An arginine, long and positively charged, stands at one end of the helical site examined here on a DUF4398 domain-containing protein from Marinobacter sp. The binder is a nanobody of 117 residues, numbered sequentially along its chain rather than by an antibody scheme, as is the target. Every structure and outcome below is computed, and none has been measured.

The target sequence: MIKHKSMLYTAGITGIALSIGGCASPGERPDSDLQSAEASLQQAVAADAREYEPVLLNNAQNKVADAKSLIEREKYTEAERLLEQAAVDAQLAGARADTAKARQAVEEINSNIESLRKQMNQDQ

The starting nanobody: QVQLVESGGGLVQAGGSLRLSCAASGITVSDYYMAWYRQDPGKQRALVARINEKGSTKYDDSVKGRFTISRDNAKNTVHLQMNSLKPEDTAVYYCNAESDSELRSYWGQGTQVTVSS

Modelled complex:
């Protein structure tokens, strides 16, 4: 009773291990990442990133547009990665814009103090 | 393929004028927010002037009354008329195009403006 096709089954098991490689998977459609990246862009624009961090804002916009093209071509893993980068760029643009506005407000306060100091010195 | 090409920069004495031009190809300037930004060494690009699709303009406070942004749809160009120039206006000036609906934006290579005392 020669029932052992173990060499053929072993090759089949080895072939299963080779098929575990994920390089052929297109990934899942990244709808939530798209919504998150677009929301981050809206928040950056609301924080005046167009005025204070235009390069980062524009990079994020272009990444979202590129990711939408990848989604249309069903390249979901690449689109997801690009959307994550876009969200980070947009969030950074908004945060830096807020920092720039705060620095500008401090500079205005310091300028007002200096004007008062000059006026006090002129009274002498 | 979209391209923005700035021209009109150079050296000018304080109180003088320059006219910057931005020639666009691959886009229609009336469909975009068109803008001029400036960059000082080690700093971020700062908005100088912007004109939207409807022709509405916005200016940085430091250039109001001295600079005018305009659009020539027939030539597909955007201009920045710079009058009463000051040494602090010295910078590299960039043309920018931005579309919110397409989420697309483009930058020119920049043109140097130098204002001497």

That arginine is the target's Arg50, and it forms salt bridges with Glu98 and Asp100 in the binder's CDR3. The same loop continues along the target's helices, with Leu103, Arg104 and Ser105 facing them, while framework residues meet the target around Pro54 and Val55. Each mutant is made from the best design so far, called the reference, and compared with it.

When Glu98Gln/Arg104Trp is introduced into the starting design, predicted binding declines sharply. Binder Glu98 had paired with target Arg50 and hydrogen-bonded to Gln61, while binder Arg104 had paired with target Asp66 and rested against Ala65. The mutant cannot be placed reliably on the target. Both replacements remove a charge from a salt bridge, a plausible cause, but their effects cannot be separated.

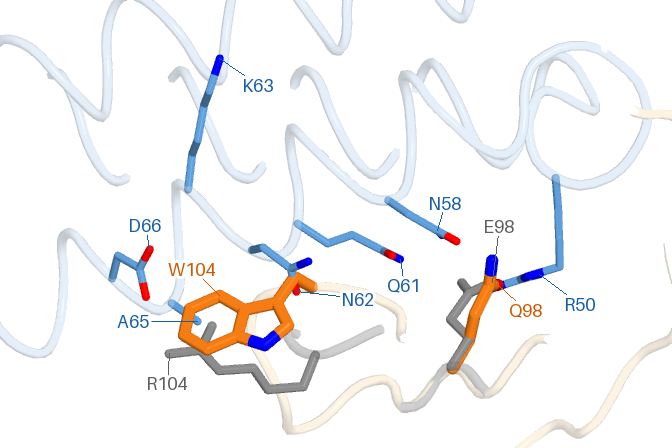
Glu98Gln/Arg104Trp laid onto the earlier pose near target Arg50, Gln61 and Asp66, with old side chains gray, new ones orange and target residues blue. Only one of the repeated predictions is pictured each time, with dashes for its possible hydrogen bonds; the text counts only contacts that most of the models share.

Under Arg104Leu/Ser105Thr, the computed affinity falls steeply, again with no dependable pose. Leucine cannot keep the salt bridge to target Asp66. Threonine retains the hydroxyl of binder Ser105, which hydrogen-bonded to target Asn58 and Asn62, but adds a methyl group close to the backbone. Either could be responsible.

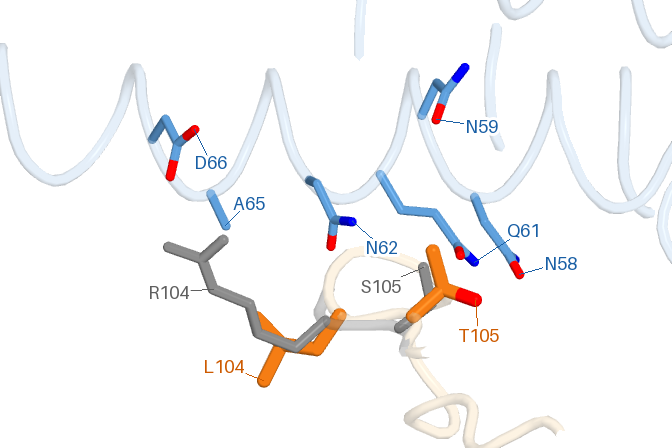
Arg104Leu/Ser105Thr laid onto the earlier pose beside target Asn58, Asn62 and Asp66.

The Ser105Ala change is predicted to help binding, and this mutant becomes the reference. Alanine gives up the serine's side-chain hydrogen bonds to target Asn62 and the backbone of Asn58, yet it still sits against Asn58 and keeps its own backbone bond to Asn62. A buried hydroxyl must shed water to make its bonds, so perhaps a small, snug side chain is worth more here.

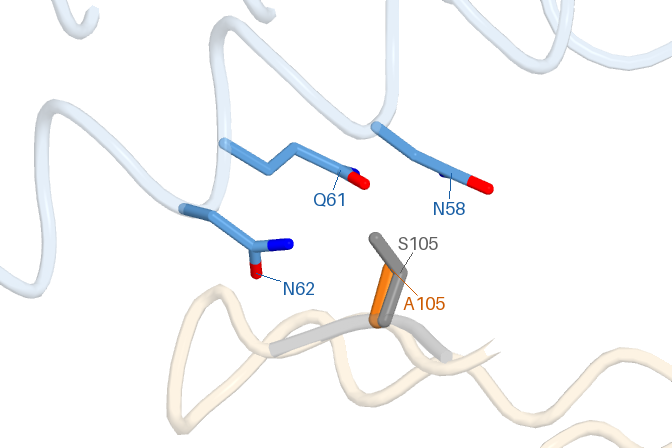
Ser105Ala beside target Asn58, Gln61 and Asn62.

When Ala105Thr is applied, contact with the target should weaken greatly. Alanine's fit against target Asn58 and its backbone bond to Asn62 give way to an uncertain placement. Since both serine and alanine are accommodated, the likely problem is threonine's branched shape, which may hold the loop away from the helix.

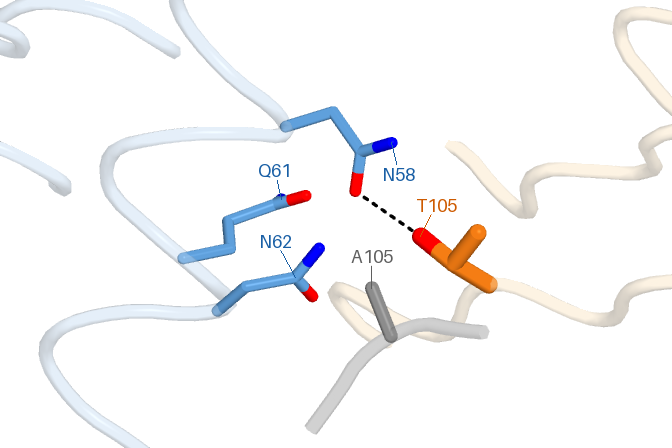
Ala105Thr beside target Asn58, Gln61 and Asn62.

With Arg104Asn in the reference, modelled binding drops sharply, and no trustworthy pose emerges. Asparagine is polar, but it is short and neutral. It probably can neither lie along target Ala65 nor replace the arginine's salt bridge to Asp66.

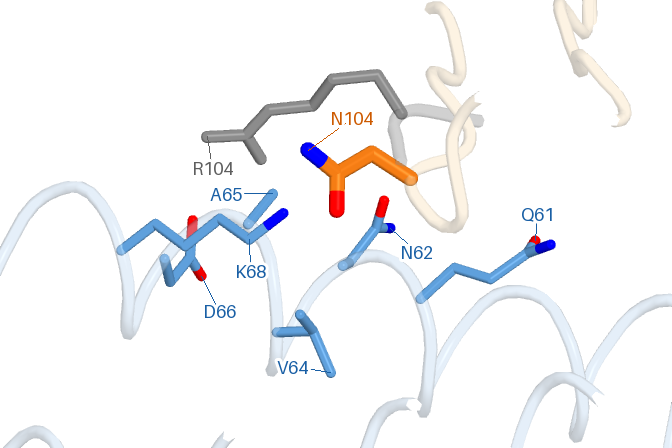
Arg104Asn near target Asn62, Ala65 and Asp66.

Under Glu98Trp, predicted affinity moves far downward. In the reference, this CDR3 glutamate pairs with target Arg50 and hydrogen-bonds to Asn58 and Gln61. Tryptophan can stack against an arginine in principle, but here the binder finds no convincing position. Both the lost charge and the added bulk may count against it.

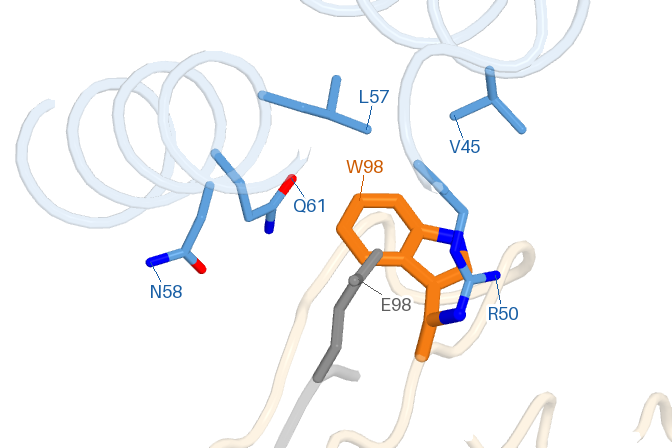
Glu98Trp among target Arg50, Asn58 and Gln61.

The Glu98Thr change is expected to hurt binding badly, and its pose is likewise unresolved. Threonine is small, so excess bulk cannot explain both replacements. What they share is the loss of a carboxylate able to reach target Arg50 and the neighbouring amides, which suggests that this group anchors the loop.

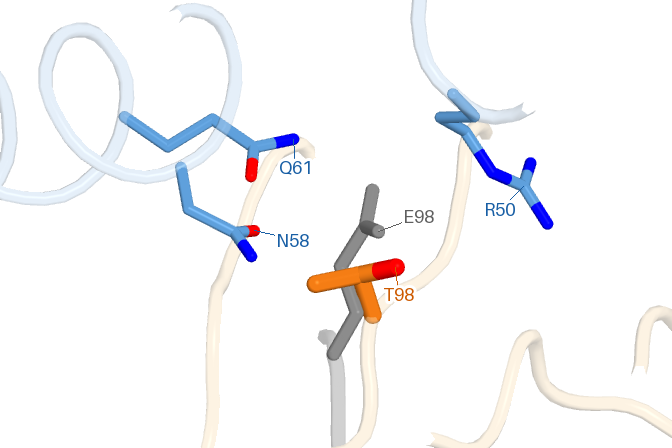
Glu98Thr among target Arg50, Asn58 and Gln61.

When Leu103Lys is applied, predicted binding should persist about unchanged, so the reference stays. The leucine had leaned on target Leu41 and Val64, whereas lysine only grazes Ala65. Next door, binder Arg104 trades its contact with Ala65 for one with Asn62. Losing the hydrophobic contacts costs little, which suggests that leucine was drawing little from this patch.

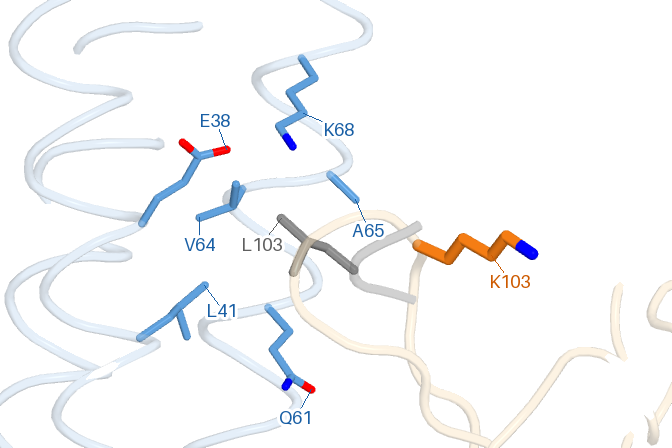
Leu103Lys near target Leu41, Val64 and Ala65.

When Arg50Phe is introduced into the binder's CDR2, computed binding declines sharply. The binder's Arg50 lies near the target's own Arg50, so removing the like charge might seem attractive. Phenylalanine does touch target Pro54, but the pose shifts. Binder Tyr33 comes against target Arg50, while binder Tyr37 loses its hydrogen bond to that residue's backbone, and binder Asn96 and Glu98 lose theirs to Asn58. The displaced bonds appear to outweigh any relief from repulsion.

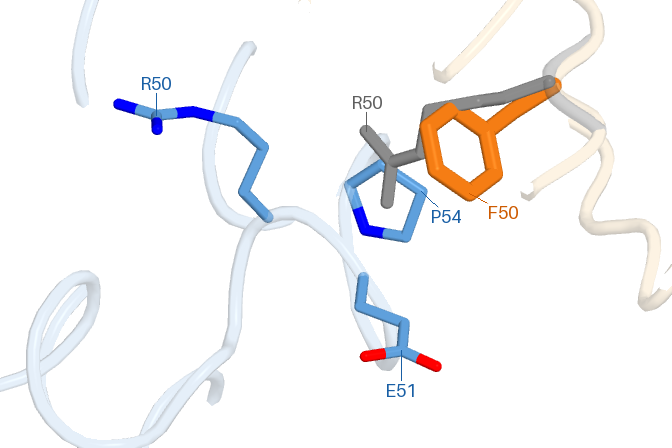
Arg50Phe near target Arg50, Glu51 and Pro54, with the old binder laid onto the new pose.

Under Leu103Tyr, the predicted affinity moves upward, and the replacement joins Ala105 in the reference. Tyrosine keeps the leucine's contacts with target Leu41 and Val64, extends to Glu38, Gln61, Ala65 and Lys68, and hydrogen-bonds to Glu38. This patch has a hydrophobic floor and a polar rim, and a broad ring tipped with a hydroxyl seems to suit both.

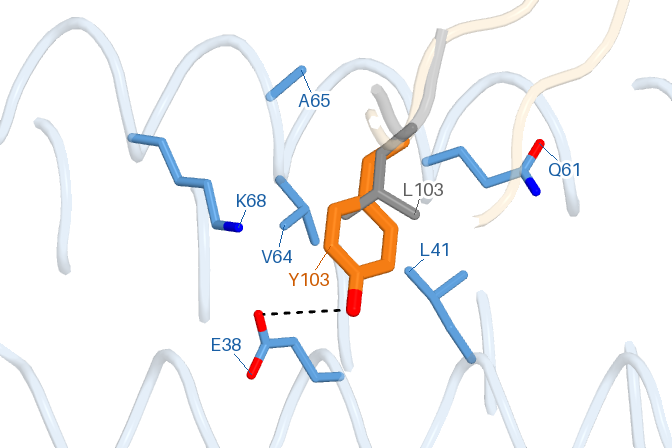
Leu103Tyr among target Glu38, Leu41, Gln61, Val64, Ala65 and Lys68.

The Lys54Asp change is neutral for predicted binding and is not kept. Neither side chain at this CDR2 position touches the target consistently, which probably explains why even a charge reversal goes unnoticed.

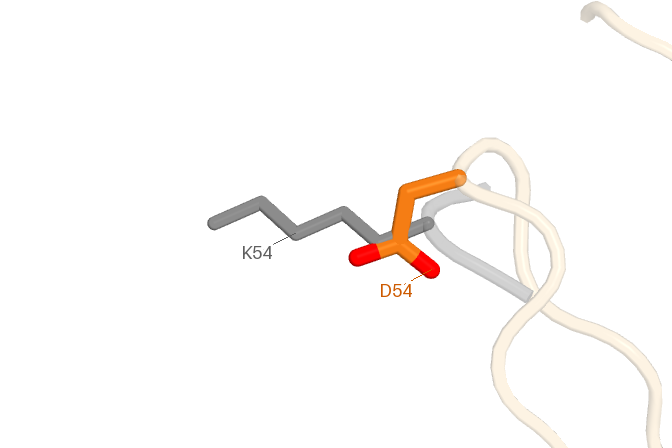
Lys54Asp, with no target residue close enough to draw.

When Thr57Ile is applied, modelled binding stays much the same, and so does the reference. This CDR2 position also makes no lasting contact before or after, so the added hydrophobic surface has no evident partner.

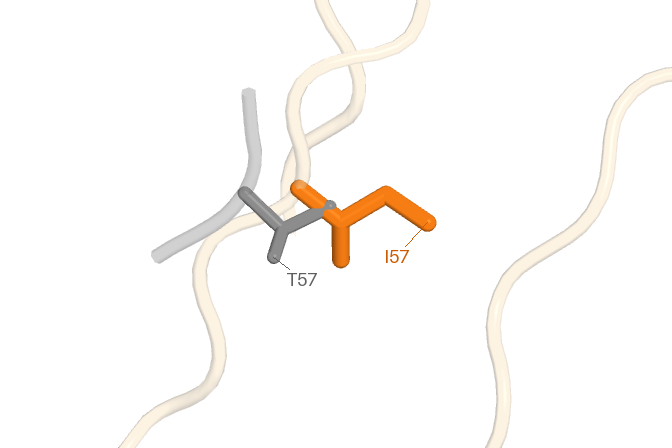
Thr57Ile, with no target residue near enough to show.

With Arg104His introduced, predicted binding declines steeply, and the binder has no well-defined placement. Histidine is shorter than arginine and mostly uncharged at neutral pH, making it a poor partner for target Asp66. As with asparagine, the result points to a need for both reach and positive charge.

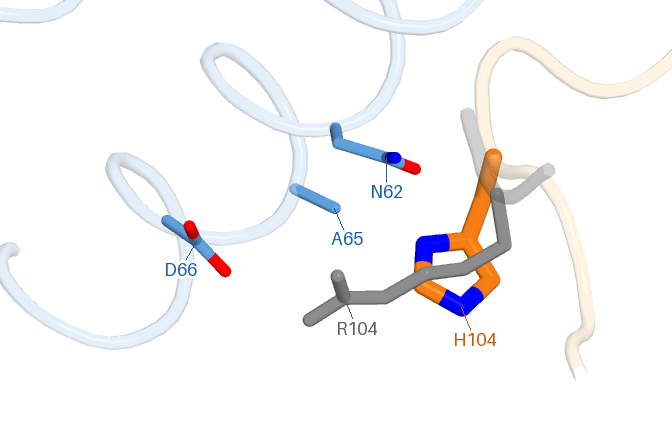
Arg104His near target Asn62, Ala65 and Asp66.

Under Tyr33Ile/Ser99His, the computed affinity rises, and both replacements enter the reference. In CDR1, isoleucine brushes target Arg50, where tyrosine had no regular contact. Position 99 in CDR3 has no persistent partner as either serine or histidine. Meanwhile, binder Glu98 loses its hydrogen bond to target Asn58, and binder Tyr103 its contact with Ala65. These contacts do not explain the gain, and neither replacement can be credited alone.

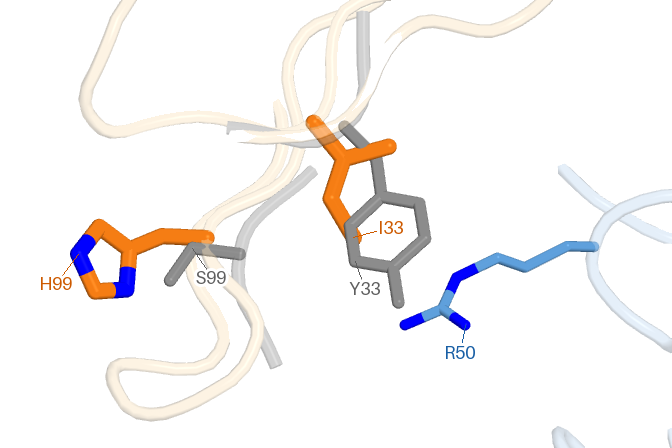
Tyr33Ile/Ser99His with target Arg50.

The Glu102Leu change makes little difference to predicted binding and is set aside. Glutamate and leucine both just skim target Ala65, so this CDR3 position seems too peripheral for its chemistry to matter much.

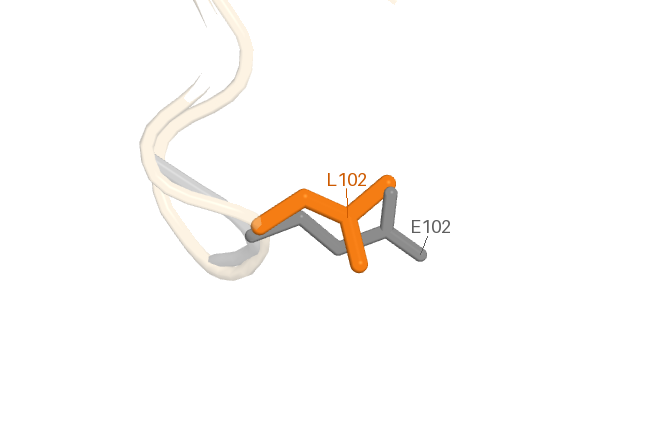
Glu102Leu, with no target residue within drawing range.

When Lys54Asp is applied again, now to the updated reference, binding is expected to hold steady. The position still makes no sustained contact with either charge, and lysine stays.

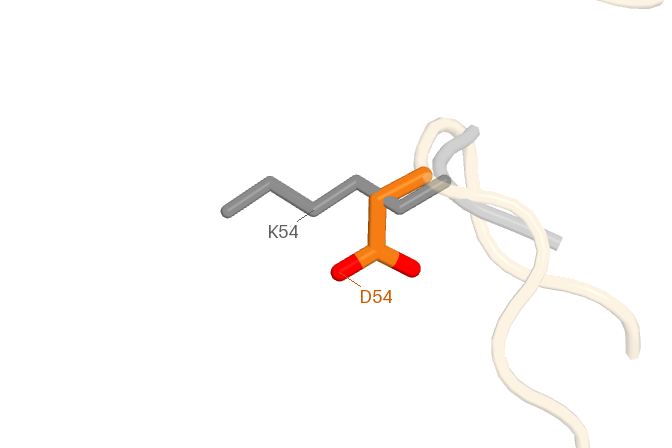
Lys54Asp in the updated reference, with no target residue close enough to draw.

The best design overall carries Tyr33Ile/Ser99His/Leu103Tyr/Ala105 in place of the starting Tyr33, Ser99, Leu103 and Ser105. It is predicted to bind far better than the starting nanobody, with a confidently modelled interface.

Its sequence: QVQLVESGGGLVQAGGSLRLSCAASGITVSDYIMAWYRQDPGKQRALVARINEKGSTKYDDSVKGRFTISRDNAKNTVHLQMNSLKPEDTAVYYCNAEHDSEYRAYWGQGTQVTVSS

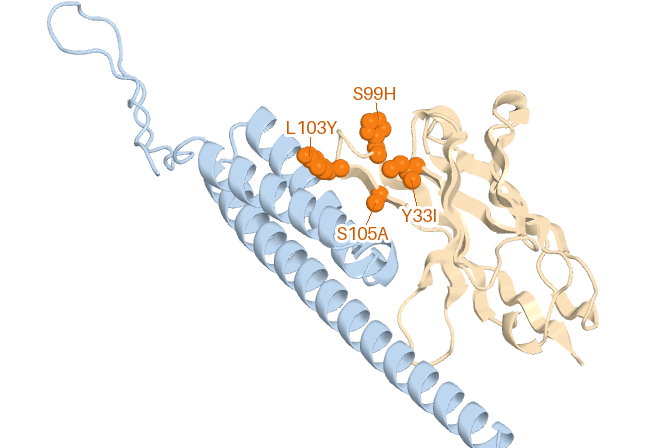
The final complex, with the target pale blue, the binder pale orange and side chains that differ from the start as orange spheres.

For this target, the predictions favor a CDR3 held by complementary charges: glutamate at binder position 98 facing target Arg50, supported by Asp100, and arginine at 104 facing target Asp66. Position 103 does best with tyrosine, which covers target Leu41 and Val64 and reaches toward Glu38 and Lys68, although its hydrogen bond to Glu38 is absent from the final model. Position 105 favors a small, unbranched side chain, preferably alanine, against target Asn58 and Asn62. Ile33 and His99 are favored as a pair.

Around that loop, the modelled interface rests on binder residues left unvaried: Tyr37, Arg45 and Trp107 over target Pro54 and Val55, Asn96 and Trp107 bonding to target Asn58, and Lys58 pairing with target Glu51. The replacements tried at binder positions 54, 57 and 102 offer little. The predictions argue against removing the charge at 98 or 104, placing threonine at 105, or putting phenylalanine at binder position 50 to escape a like charge.